Q: The target is an RND transporter from Pseudomonadota, with this sequence: MAGANVNAQAQEHAGHDMASATPNSADTALSVGEIKKVDRDTGKLTIKHGALTNLNMPGMTMAFKVQDPSMLDQVKAGDNIHFRVENLNGSLTVTKLETAK

The starting design is a 78-residue minibinder: SNISLKEIGTIRAFINPVKEAPEDQIDEYIRYLKRIRRRIRRALRIEKDPEKRRKLEEVLREVIRLIRYLERLKAANQ

Where do they meet?

A: The site includes the target's methionine-rich loop and strand from Leu55 to Ala63, and a patch from Asn87 to Leu92. The binder faces it with its first two helices and the loop between them. All structures and binding outcomes here are computed, not measured. Each step is compared with the parent, the best design so far.

Q: The first step changes the binder's alanine 13 to glutamate, proline 22 to histidine and arginine 39 to histidine. Ala13 rests against target Gly90, Ser91 and Leu92, Pro22 has no lasting contact, and Arg39 grazes target Asn56. How would binding shift?

A: It would likely weaken greatly, and no reliable bound arrangement is predicted. Glutamate may be too large and charged for alanine's place, though the changes aren't separated.

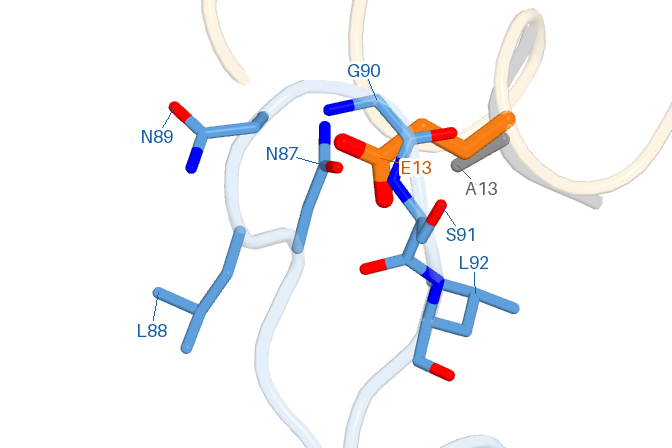
Alanine 13 (gray) to glutamate (orange), overlaid on the parent's pose, with target Asn87 through Leu92 in blue. The close-ups each come from a single predicted structure, whose polar contacts are dashed; only those that persist from model to model count as bonds in the text.

Q: Take alanine 13 to leucine, glutamate 28 to aspartate and tyrosine 32 to valine. Ala13 sits as before, Glu28 brushes target Gly59 and Met60, and Tyr32 covers target Met57, Pro58 and Met60. How should this variant rank?

A: Below the parent in predicted binding. The binder shifts, Leu13 loses target Ser91, Asp28 has no stable contact, and Val32 reaches only target Pro58. Binder Gly9 also loses its backbone hydrogen bond to target Asn87. Crowding at 13 and lost coverage at 32 could both contribute.

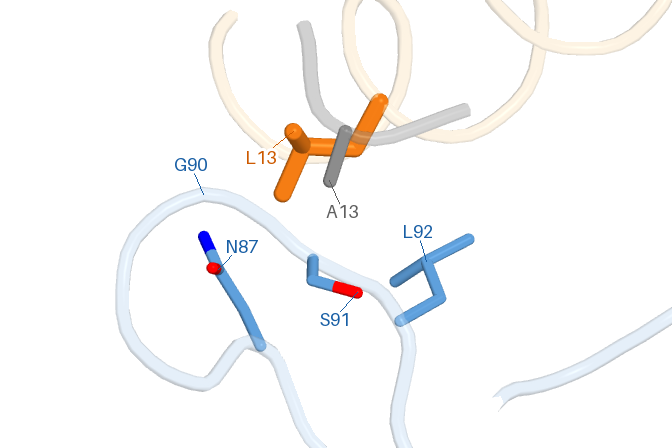
Alanine 13 to leucine, beside target Asn87, Gly90, Ser91 and Leu92.

Q: Next are alanine 13 to histidine, phenylalanine 14 to tyrosine and tyrosine 29 to valine. Beside Ala13, Phe14 touches target Met60 and Met62, while Tyr29 hydrogen-bonds to target Thr61's backbone. Would this mature affinity?

A: No, predicted affinity erodes sharply, and no dependable complex emerges. Bulk at 13, a hydroxyl among methionines or the missing Tyr29 bond might be responsible.

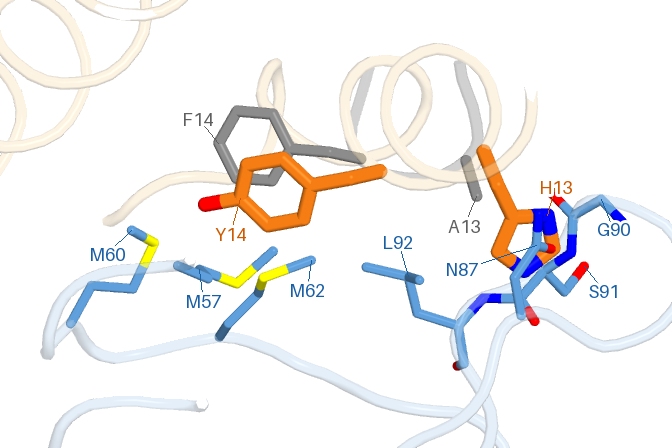
Phenylalanine 14 to tyrosine and alanine 13 to histidine, overlaid on the parent's pose near target Met60, Met62 and Leu92.

Q: Binder Pro17 leans on target Met62, and binder Gln25 on target Thr61. How does proline 17 to alanine with glutamine 25 to arginine compare with the parent?

A: It is predicted to outperform it by far, and becomes the new parent. Ala17 only grazes Met62, and Arg25 still meets Thr61, so contacts don't explain the gain. Removing a proline may steady the first helix, but that change isn't tested alone.

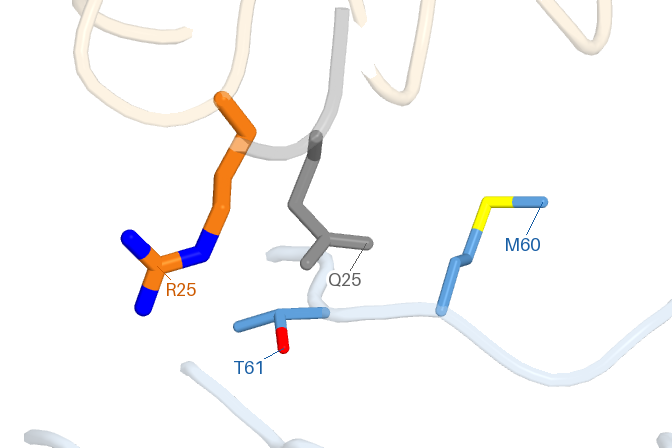
Glutamine 25 to arginine, beside target Met60 and Thr61.

Q: Now come aspartate 24 to isoleucine, tyrosine 32 to phenylalanine and isoleucine 40 to leucine. Of these, only Tyr32 steadily touches the target, at Met57, Pro58 and Met60. Tell me if this compromises binding.

A: It doesn't; predicted binding strengthens, and all three carry forward. Ile24 reaches target Thr46, Thr61 and Ala63, Phe32 keeps the ring's contacts, and Leu40 stays off the interface. Binder Asn16 gains a hydrogen bond to target Gly90's backbone. The new nonpolar contact at 24 plausibly helps.

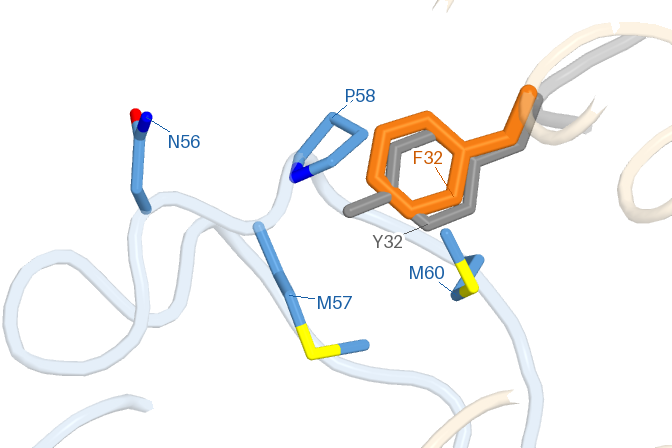
Tyrosine 32 to phenylalanine, beside target Met57, Pro58 and Met60.

Q: Consider phenylalanine 14 to tryptophan, phenylalanine 32 to tryptophan and arginine 39 to serine. Between them, the rings cover target Met57, Pro58, Met60 and Met62, while Arg39 skims target Asn56. Could this cost some grip?

A: Yes, the modelled grip loosens greatly. Both tryptophans keep the old contacts and Trp14 adds target Leu92, but Ser39 sits free and binder Glu28 loses a hydrogen bond to target Thr61's backbone. Larger rings may touch more while fitting less well.

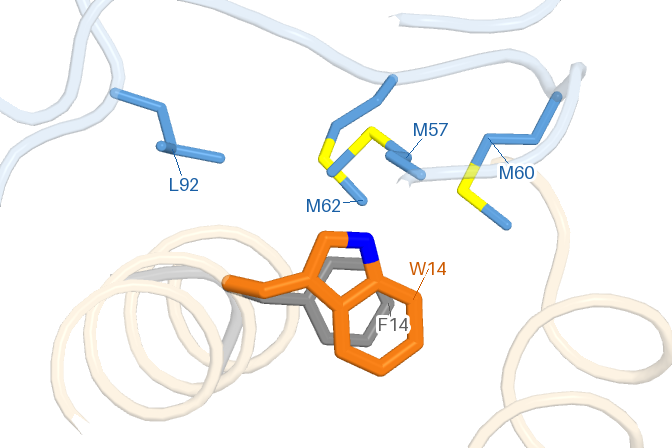
Phenylalanine 14 to tryptophan, among target Met57, Met60, Met62 and Leu92.

Q: Binder Ala21 has no regular partner, and Ile24 lies across target Thr46, Thr61 and Ala63. How would binding shift with alanine 21 to histidine and isoleucine 24 to aspartate?

A: It is expected to weaken greatly. His21 hydrogen-bonds to target Lys44, but Asp24 gives up isoleucine's contacts. The new bond apparently cannot replace that packing.

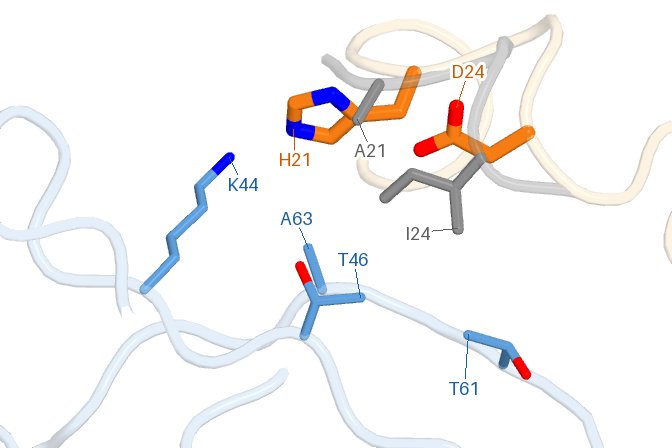
Isoleucine 24 to aspartate and alanine 21 to histidine, near target Lys44, Thr46, Thr61 and Ala63.

Q: Binder Tyr29 touches target Met60 and Met62 and bonds to Thr61's backbone, while binder Tyr69 is off the interface. Where does tyrosine 29 to lysine with tyrosine 69 to phenylalanine rank?

A: Below the parent, by prediction. Neither new residue holds a contact. Binder Phe14 trades target Met60 for Leu52 and Leu55, and the hydrogen bonds from binder Gly9 and Asn16 disappear. Tyr29 may therefore help seat the wider interface.

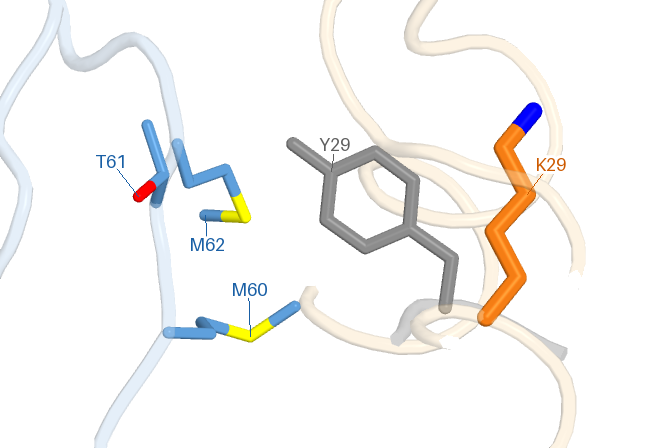
Tyrosine 29 to lysine, beside target Met60, Thr61 and Met62.

Q: Suppose alanine 13 goes to leucine, arginine 25 to leucine and phenylalanine 32 to valine. Ala13 meets target Asn87, Gly90 and Leu92; Arg25 meets target Thr61; Phe32 spans target Met57, Pro58 and Met60. Is that affinity-maturing?

A: No, computed affinity drops steeply. Leu13 keeps its partners and Leu25 adds target Thr46 and Met62, but Val32 retains only Met60. The binder moves, and its Gly9 and Asn16 lose their hydrogen bonds, suggesting that the added contacts come with poorer seating.

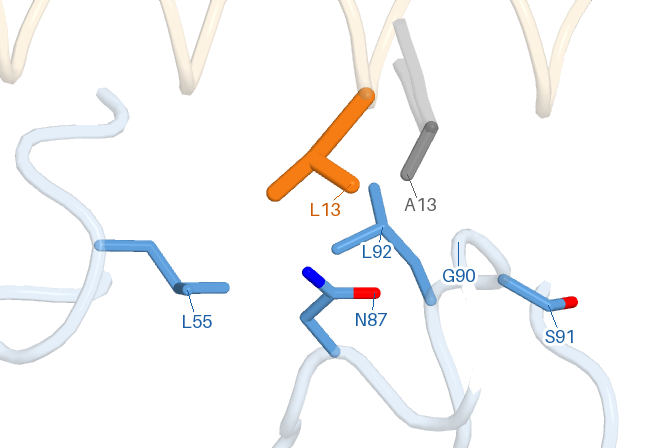
Alanine 13 to leucine, near target Leu55, Asn87, Gly90 and Leu92.

Q: What about arginine 25 to glutamine, glutamate 28 to tyrosine and arginine 39 to aspartate? Arg25 touches target Thr61, Glu28 bonds to that residue's backbone and touches target Met60, and Arg39 brushes target Asn56. How does this compare?

A: It outperforms the parent in predicted affinity and replaces it. In a shifted pose, Gln25 hydrogen-bonds to the target backbone at Thr61, and Tyr28 does so at Gly59 while still touching Met60. Asp39 merely skims the target's first residues. The new bonds may outweigh contacts lost elsewhere, such as binder Phe32's with target Met57.

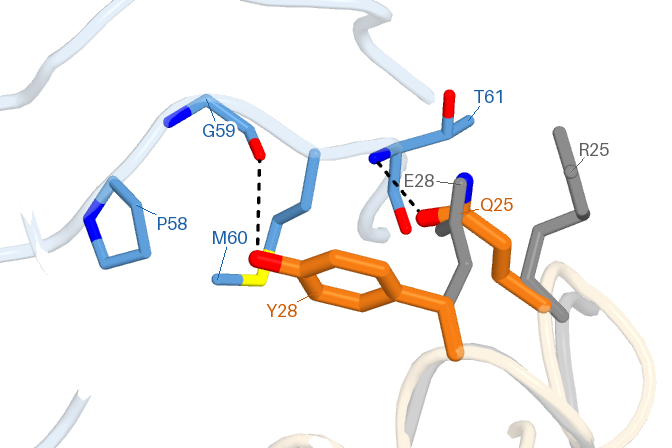
Glutamate 28 to tyrosine and arginine 25 to glutamine near target Gly59, Met60 and Thr61, with the old binder overlaid on the new pose.

Q: Take threonine 10 to valine, valine 18 to methionine and isoleucine 24 to methionine. Thr10 meets target Met57, Val18 grazes target Met62, and Ile24 covers target Thr46 and Thr61 through Ala63. Is binding compromised?

A: Yes, severely, in the prediction. Val10 adds target Leu55 and Met18 settles against Met62, but Met24 loses Ala63 and binder Asn16 loses its hydrogen bond. Flexible methionine may fit less snugly than isoleucine, though contacts hardly explain so large a drop.

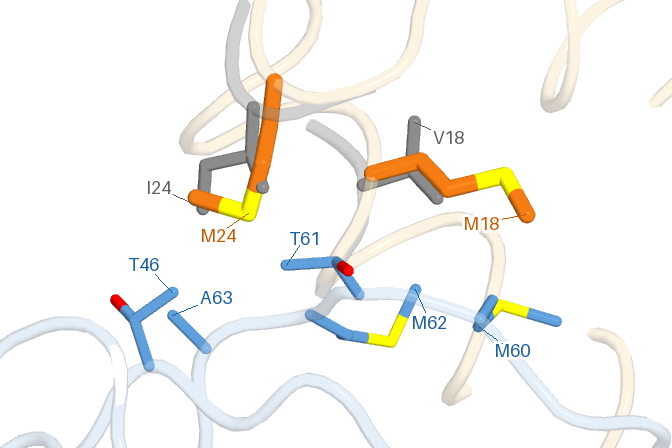
Isoleucine 24 to methionine and valine 18 to methionine, near target Thr46, Thr61, Met62 and Ala63.

Q: Could isoleucine 24 to glycine, phenylalanine 32 to alanine and aspartate 39 to arginine cost grip? Ile24 covers that same patch, Phe32 meets target Ala4, Pro58 and Met60, and Asp39 scarcely reaches the target.

A: Yes, the predicted grip loosens drastically. None of the replacements keeps a contact, the binder shifts, and its Gln25 loses the bond to target Thr61. Stripping two hydrophobic side chains is the likely cause.

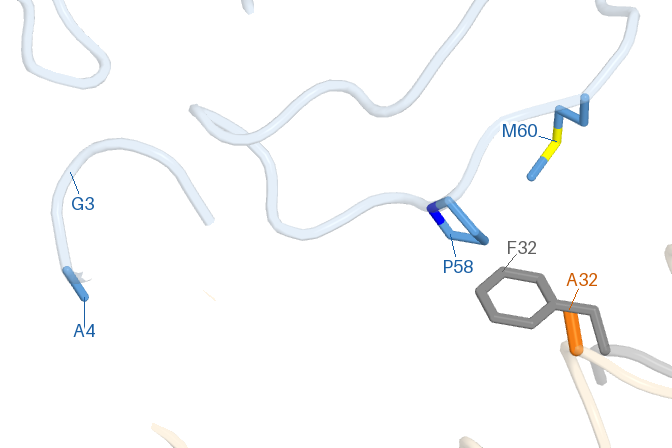
Phenylalanine 32 to alanine, near target Gly3, Ala4, Pro58 and Met60.

Q: With Ile24 on the target's strands and Tyr28 at target Gly59 and Met60, how would binding respond to isoleucine 24 to glutamate plus tyrosine 28 to glutamate?

A: It is predicted to weaken greatly. Glu24 only brushes target Thr46, and Glu28 keeps Met60 without the Gly59 bond. The pose shifts, and binder Gln25 loses its bond too. Charge seems poorly suited to the patch under position 24.

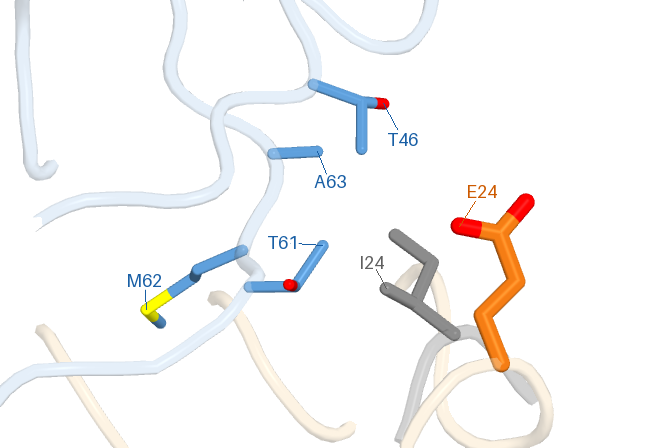
Isoleucine 24 to glutamate, beside target Thr46, Thr61, Met62 and Ala63.

Q: Binder Gln25 and Tyr28 bond to the target backbone at Thr61 and Gly59. How should glutamine 25 to phenylalanine with tyrosine 28 to arginine rank?

A: Far below the parent in modelled binding. Arg28 preserves tyrosine's contacts, while Phe25 touches Thr61 without bonding. The binder shifts, and its Ile24 leaves target Thr46, Thr61 and Ala63. A bulky ring at 25 may dislodge its neighbour.

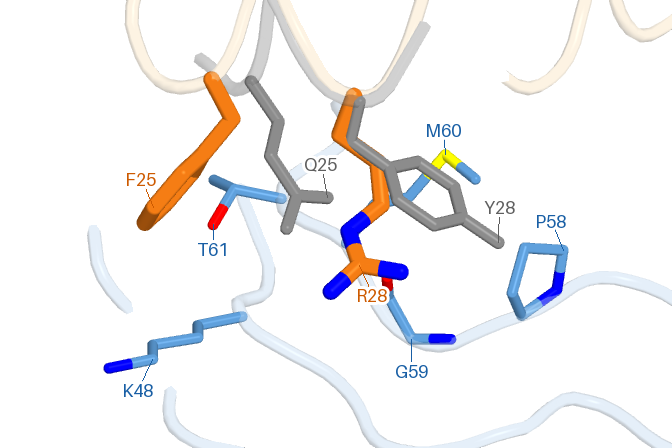
Tyrosine 28 to arginine and glutamine 25 to phenylalanine near target Gly59, Met60 and Thr61, with the old binder overlaid on the new pose.

Q: Would serine 4 to methionine, alanine 13 to histidine and glutamine 25 to valine mature affinity? Ser4 has no stable partner, Ala13 nestles against target Asn87, Gly90 and Leu92, and Gln25 bonds to target Thr61.

A: No, expected affinity erodes sharply, with no trustworthy pose to inspect. Histidine may crowd the target, and valine's side chain cannot make glutamine's hydrogen bond.

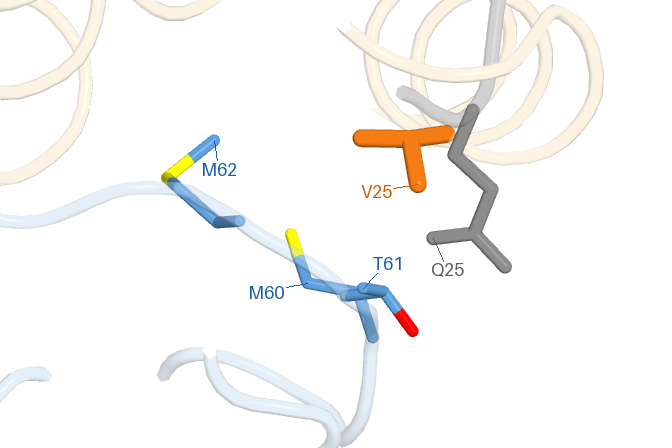
Glutamine 25 to valine, overlaid on the parent's pose beside target Met60, Thr61 and Met62.

Q: Consider phenylalanine 14 to isoleucine, isoleucine 24 to threonine and glutamine 25 to asparagine. Phe14 spans target Met57, Met60 and Met62, while Ile24 and Gln25 hold the patch around target Thr61. Could the grip suffer?

A: Yes, the computed grip loosens. Asn25 keeps the hydrogen bond in a shifted pose, but Ile14 reaches only Met57 and Thr24 only Thr61. The smaller side chains probably cover too little surface.

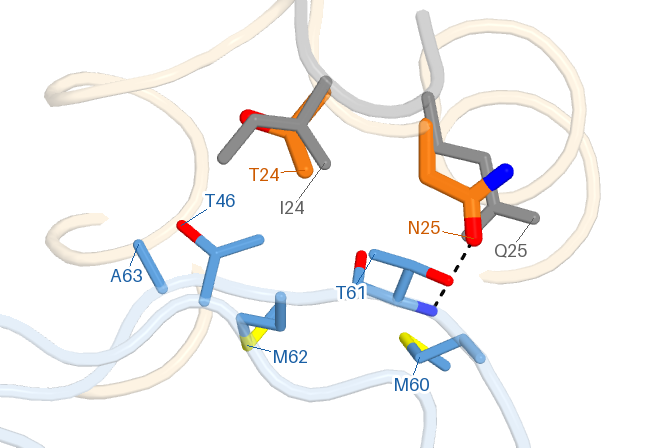
Isoleucine 24 to threonine and glutamine 25 to asparagine, near target Thr46, Thr61, Met62 and Ala63.

Q: Which design is best overall?

A: The predictions favor this one: SNISLKEIGTIRAFINAVKEAPEIQIDYYIRFLKRIRRDLRRALRIEKDPEKRRKLEEVLREVIRLIRYLERLKAANQ

It carries proline 17 to alanine, aspartate 24 to isoleucine, glutamate 28 to tyrosine, tyrosine 32 to phenylalanine, arginine 39 to aspartate and isoleucine 40 to leucine, with position 25 back at glutamine. It is predicted to bind far better than the start, with a confidently modelled interface that includes a salt bridge from binder Glu20 to target Lys44.

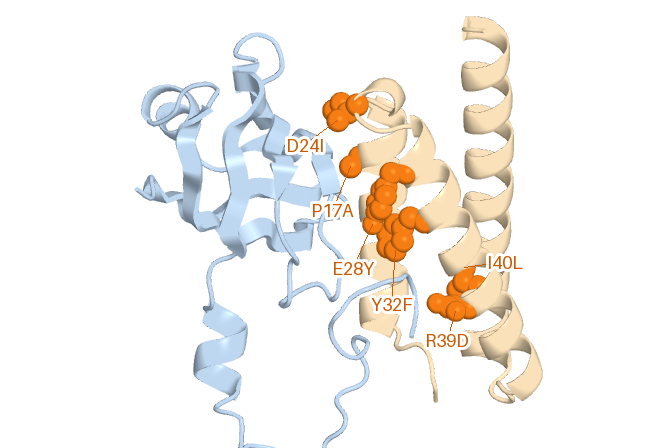
The whole final complex, with the target pale blue, the binder pale orange and side chains that differ from the start as orange spheres.

Q: What does this target want from a binder?

A: Changes always come in groups here, so single-position preferences are inferences. The predictions favor phenylalanines at binder positions 14 and 32 over the target's methionine-rich surface, isoleucine at 24 against its strands, and alanines at 13 and 17. They also favor hydrogen bonds to the target backbone: Gln25 and Tyr29 to target Thr61, Tyr28 to target Gly59, and Asn16 to target Gly90.

They disfavor larger residues at 13, charged or tiny ones at 24, nonpolar ones at 25, losing Tyr29, and enlarging or shrinking the rings at 14 and 32. Extra contacts seem worth little when they cost that close packing or those backbone bonds.